The antibody fragment described here covers a mixed surface of a CopY family transcriptional regulator from Eubacteriales: charged helices, a basic stretch of strand, and loops bearing leucine and arginine.

Target sequence: MRTRLSQTEHEIMEFFWDAQKEYDFKELMQHFNEDGGKEWKKQTLNTFLSRLLDKGLLKRRMEGRKAYYRYRLDRKQYEQEKAKEVLENGYDGKISHFIAALTGNDSISDADEQELMEYIQKM

Starting antibody: VH: QVQLQQSGPRLVRPSQTLSLTCAISGDSISNVYHDWSWIRQSPSRGLEWLGRTEAGDSGDNDYAVSVKSRITVNPDTSRNQFTLQLNSVTPEDTALYYCARTGIALSRRARSYWGQGTLVTVSS VL: QSALTQPASVSGSPGQSITISCTGTSSNIGQFDSVTWYQQHPDKAPKVLLYYVSERPSGVSSRFSGSKSGNTASLTISGLQAEDQADYHCSSLDDNLGWVFGGGTKLTVL

All structures and binding effects here are computed; none is measured. Numbering is sequential along each chain. Each round is compared with the incumbent, the best design so far, and its changes carry forward only if it becomes the new incumbent.

## Round 1

In which direction does heavy-chain A105E/R109H shift affinity?

Prediction: Downward; affinity likely drops sharply. In the incumbent's CDR-H3, Ala105 hydrogen-bonds through its backbone to target Arg2, and Arg109 forms a salt bridge with target Glu81. The variant has no reliable bound structure. Added bulk at 105 or a less positive loop may be responsible.

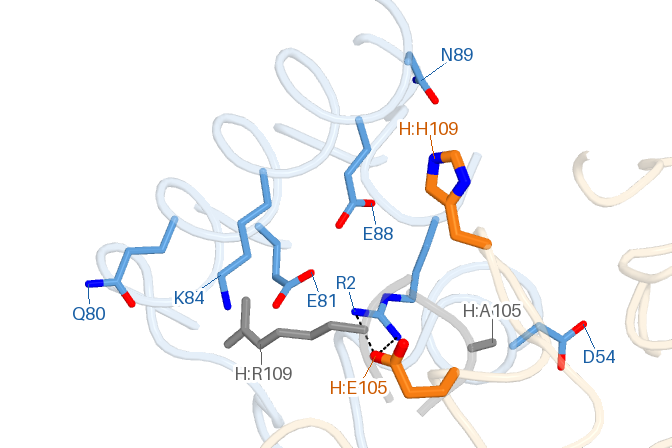
Heavy-chain A105E/R109H near target Arg2 and Glu81, with old side chains gray, new ones orange and target residues blue. Only one of the repeated predictions is pictured each time, with dashes for its possible hydrogen bonds; the discussion ignores those that don't recur across predictions.

## Round 2

Is binding lower or higher after heavy-chain R108E with light-chain D95S?

Prediction: Much lower. CDR-H3 Arg108 lies against target Glu88, near target Arg2, while CDR-L3 Asp95 makes no lasting contact. The variant cannot be placed with confidence. Glutamate may repel Glu88, though the two changes are not separated.

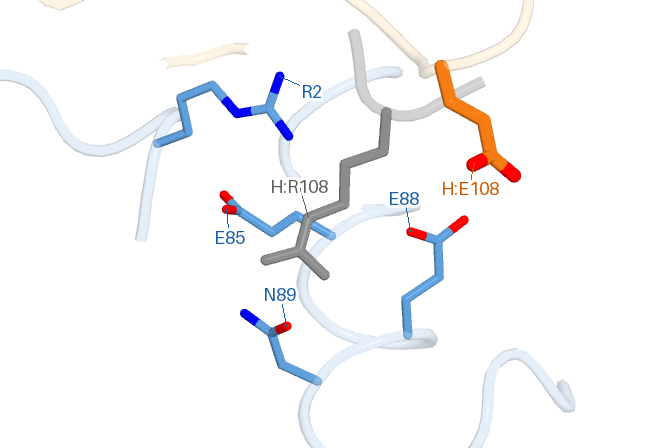
Heavy-chain R108E overlaid on the incumbent's pose, near target Arg2, Glu85 and Glu88.

## Round 3

What is the call on heavy-chain R52W/R109K: keep, cut or indifferent?

Prediction: Cut; binding worsens greatly. CDR-H2 Arg52 has no regular target partner, and lysine retains the charge that Arg109 offers target Glu81. Yet no convincing complex forms, so the contacts leave this loss unexplained.

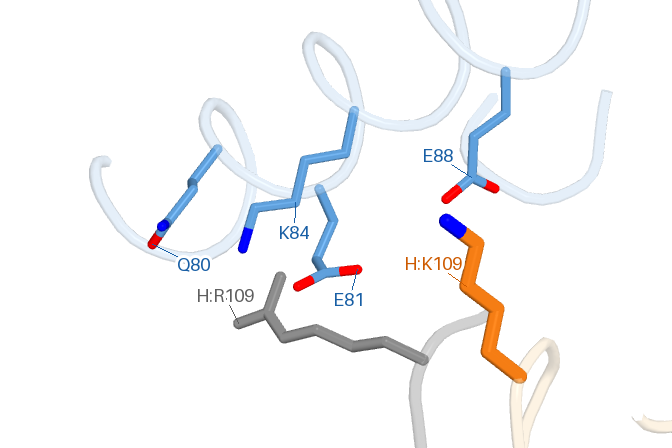
Heavy-chain R109K overlaid on the incumbent's pose, near target Glu81 and Lys84.

## Round 4

What does heavy-chain A105G/R108E do to binding?

Prediction: It severely impairs binding, leaving no dependable pose. Glycine may loosen the backbone that bonds to target Arg2, while glutamate again brings negative charge toward target Glu88.

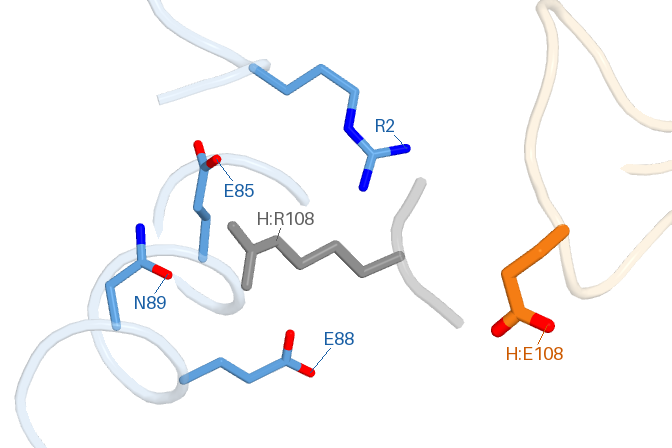
Heavy-chain R108E overlaid on the incumbent's pose, beside target Arg2 and Glu88.

## Round 5

What does light-chain F32V/D33E do to the interaction?

Prediction: It tightens the interaction, making this the incumbent. In CDR-L1, the smaller Val32 still touches target Asp54 but gives up target Ser50. Glu33 preserves the backbone hydrogen bond to Asp54. Heavy-chain Ala105 now meets target Lys55, and heavy-chain Arg109 loses its salt bridge to target Glu81, which therefore seems dispensable. These shifts do not clearly explain the gain.

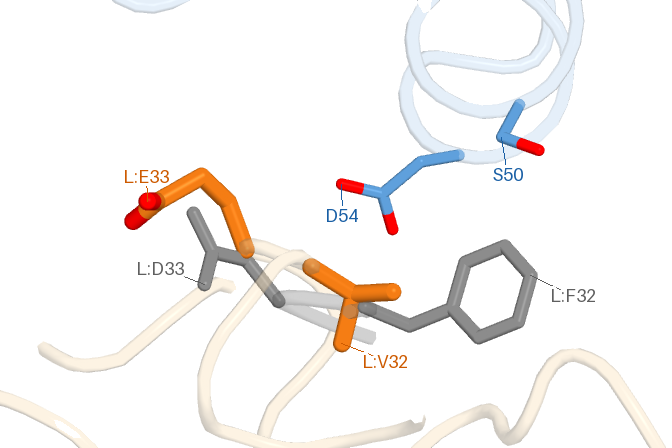
Light-chain F32V/D33E beside target Ser50 and Asp54.

## Round 6

Which way does heavy-chain R108L with light-chain D95T move affinity?

Prediction: Downward; affinity likely falls steeply. Arg108 rests against target Arg2 and Glu88, and Asp95 grazes target Ser50. The variant's placement is uncertain. Leucine may suit those charged neighbours poorly, but the threonine could also contribute.

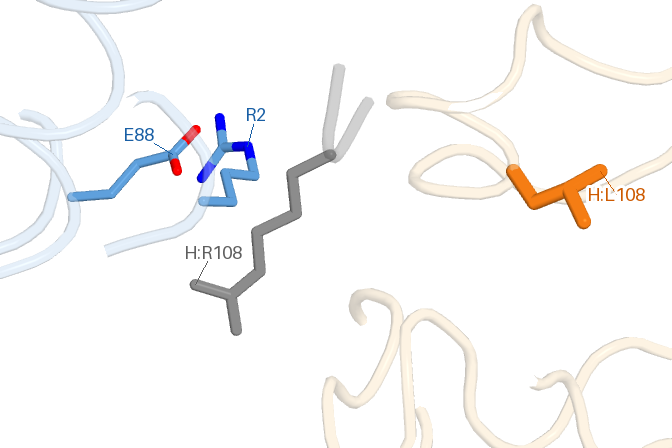
Heavy-chain R108L overlaid on the incumbent's pose, near target Arg2 and Glu88.

## Round 7

Does heavy-chain I29L/E54N leave binding lower or higher?

Prediction: Far lower. CDR-H1 position 29 has no stable contact with either side chain. CDR-H2 Glu54 only brushes target Lys59 and Arg72, whereas Asn54 hydrogen-bonds to Arg72. However, heavy-chain Arg52 now sits near that like charge, and heavy-chain His34 and Leu106 lose their backbone bonds to target Arg72 and Lys55, respectively. Leu106 also leaves target Tyr78. These costs may outweigh the new bond.

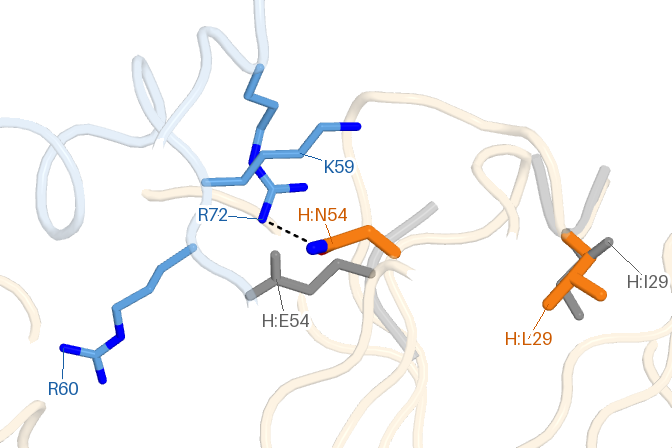
Heavy-chain I29L/E54N with target Lys59, Arg60 and Arg72.

## Round 8

Keep, cut or indifferent: heavy-chain D35S with light-chain S34K?

Prediction: Cut; binding is much worse. CDR-H1 Asp35 forms a salt bridge with target Arg72, and CDR-L1 Ser34 hydrogen-bonds to target Asp54 through backbone and side chain. No trustworthy pose remains. Serine cannot make the bridge, and lysine, despite its complementary charge, may be too long beside Asp54.

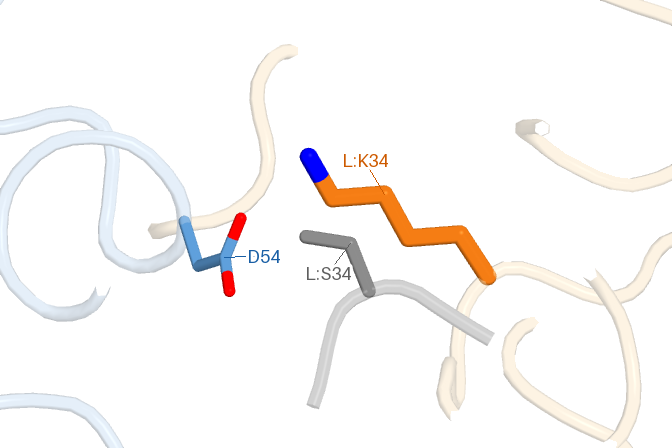
Light-chain S34K beside target Asp54.

## Round 9

How does heavy-chain E54Y/R108Q affect binding?

Prediction: It leaves binding about unchanged, and the incumbent stays. Tyr54 lies against target Lys59 and Arg72, which glutamate only skims. Gln108 loses target Glu88 and scarcely reaches target Arg2. Light-chain Gln31 gains bonds to target Thr47 and Arg51, while heavy-chain Asp57 loses its salt bridge to target Arg70 and light-chain Ser34 its bond to the backbone of target Asp54. Gains and losses plausibly cancel.

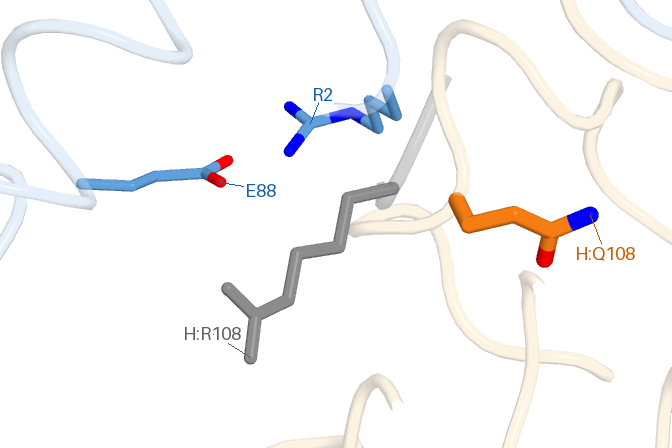
Heavy-chain R108Q near target Arg2 and Glu88.

## Round 10

What happens to the interaction after heavy-chain D35E with light-chain V32F?

Prediction: It tightens, and this variant becomes the incumbent. The restored Phe32 touches target Asp54, as valine does. Glu35 drops the salt bridge to target Arg72, and nearby backbone bonds to that residue also go, but heavy-chain Glu54 now pairs with it. Heavy-chain Asp60 gains hydrogen bonds to the backbone of target Met62 and Gly64. Closer engagement of CDR-H2 may account for the improvement.

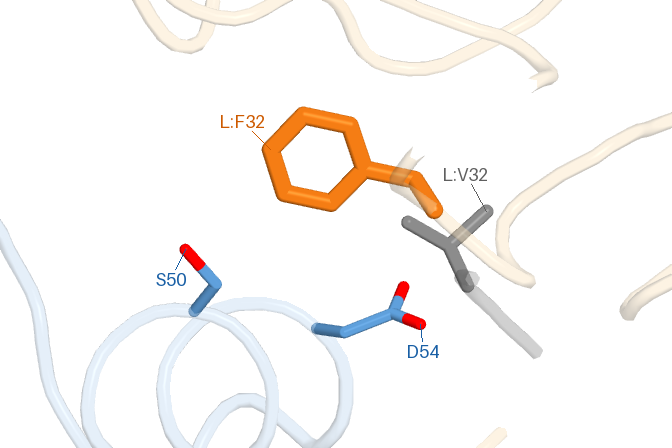
Light-chain V32F beside target Ser50 and Asp54.

## Round 11

In which direction does affinity move with heavy-chain I104V/A105G?

Prediction: Downward, likely by a wide margin. In CDR-H3, Ile104 presses against target Arg72 and Ala105 against target Leu73. With both trimmed, no clear binding pose emerges. Reduced packing or glycine's flexibility may unsettle the loop.

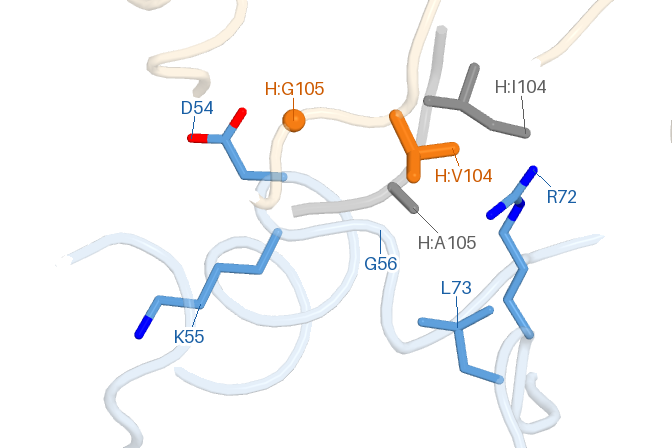
Heavy-chain I104V/A105G near target Gly56, Arg72 and Leu73.

## Round 12

Is binding lower or higher with heavy-chain L106Q and light-chain F32Y?

Prediction: Much lower. CDR-H3 Leu106 nestles among target Thr3, Leu57, Leu73 and Glu81 and bonds backbone to backbone with target Lys55. The variant lacks a credible pose. Polar glutamine probably fits this partly hydrophobic site badly, although tyrosine's added hydroxyl near target Asp54 may also matter.

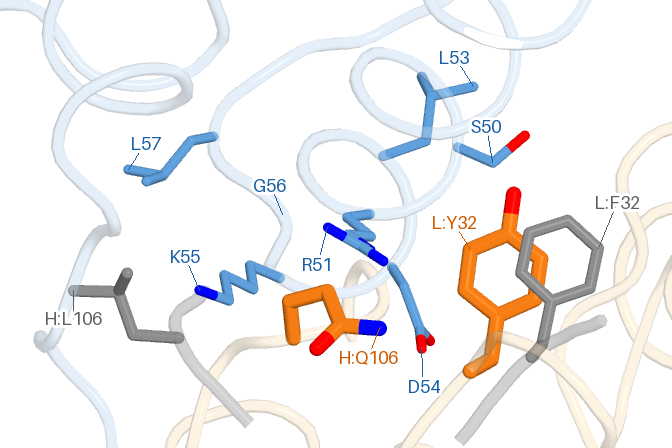
Heavy-chain L106Q and light-chain F32Y overlaid on the incumbent's pose, near target Asp54, Lys55 and Leu57.

## Round 13

Is heavy-chain Y33L/R108E one to keep, cut or treat as indifferent?

Prediction: Cut; binding worsens markedly. CDR-H1 Leu33 retains tyrosine's packing against target Leu73 and Glu81 but lacks its hydrogen bond to Glu81. Glu108 loses contact with target Arg2 and the salt bridge to target Glu88. Heavy-chain Asp60 also releases target Met62 and Gly64. New salt bridges from heavy-chain Glu35 and Asp60 to target Arg72 and Lys59 apparently cannot compensate.

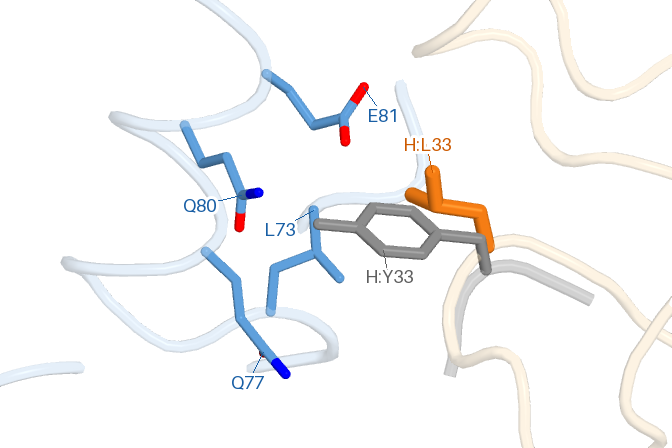
Heavy-chain Y33L near target Leu73, Gln77, Gln80 and Glu81.

## Round 14

What effect does heavy-chain I104V/R111F have on binding?

Prediction: It enhances binding, giving a new incumbent. Val104 stays against target Arg72 and adds a backbone hydrogen bond to it. CDR-H3 position 111 has no persistent contact before or after, so any effect there is probably indirect. Heavy-chain Tyr33 gains packing with target Gln77 and Gln80 and moves its hydrogen bond from target Glu81 to Gln80. Neither change can be credited alone, but valine's acceptance here casts suspicion on the glycine in round 11.

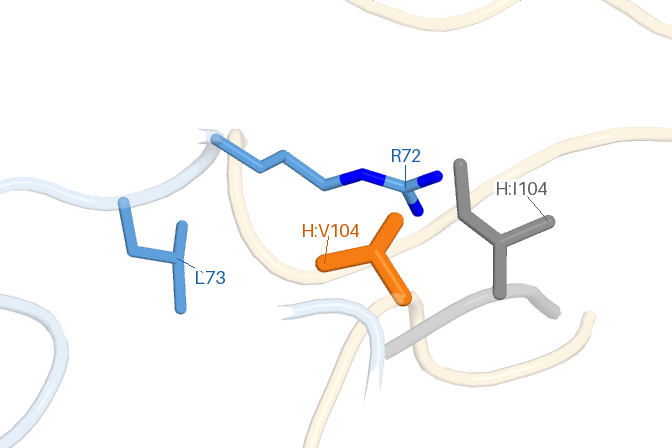
Heavy-chain I104V beside target Arg72 and Leu73.

## The resulting design

The best design overall is that of round 14: VH: QVQLQQSGPRLVRPSQTLSLTCAISGDSISNVYHEWSWIRQSPSRGLEWLGRTEAGDSGDNDYAVSVKSRITVNPDTSRNQFTLQLNSVTPEDTALYYCARTGVALSRRAFSYWGQGTLVTVSS VL: QSALTQPASVSGSPGQSITISCTGTSSNIGQFESVTWYQQHPDKAPKVLLYYVSERPSGVSSRFSGSKSGNTASLTISGLQAEDQADYHCSSLDDNLGWVFGGGTKLTVL

It carries heavy-chain D35E/I104V/R111F and light-chain D33E. It is predicted to bind far better than the start, with a confidently modelled interface.

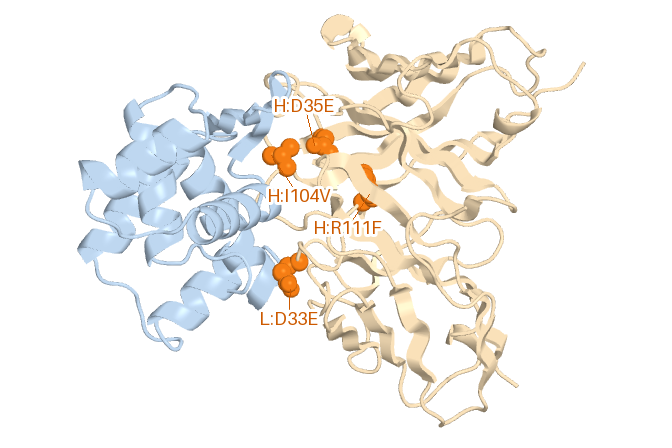
The final complex, with the target pale blue, the binder pale orange and side chains that differ from the start as orange spheres.

## What this target wants

The predictions favor hydrophobic side chains in CDR-H3: heavy-chain Val104 against target Arg72, a small Ala105 by target Gly56, and Leu106 against target Leu57 and Tyr78. Heavy-chain Tyr33 supplies both a ring and a hydroxyl along the helix bearing target Gln80.

Acidic side chains suit the basic patch, where heavy-chain Glu35, Glu54 and Asp57 pair in the final model with target Arg72, Lys59 and Arg70, respectively. Target Asp54 is held by light-chain Phe32, the backbone of Glu33 and the small, polar Ser34.

The predictions disfavor variants with glycine or glutamate at heavy-chain 105, glutamine at 106, glutamate or leucine at 108, histidine or lysine at 109, or lysine at light-chain 34. Because every change is tested alongside another, each of these cautions remains an inference.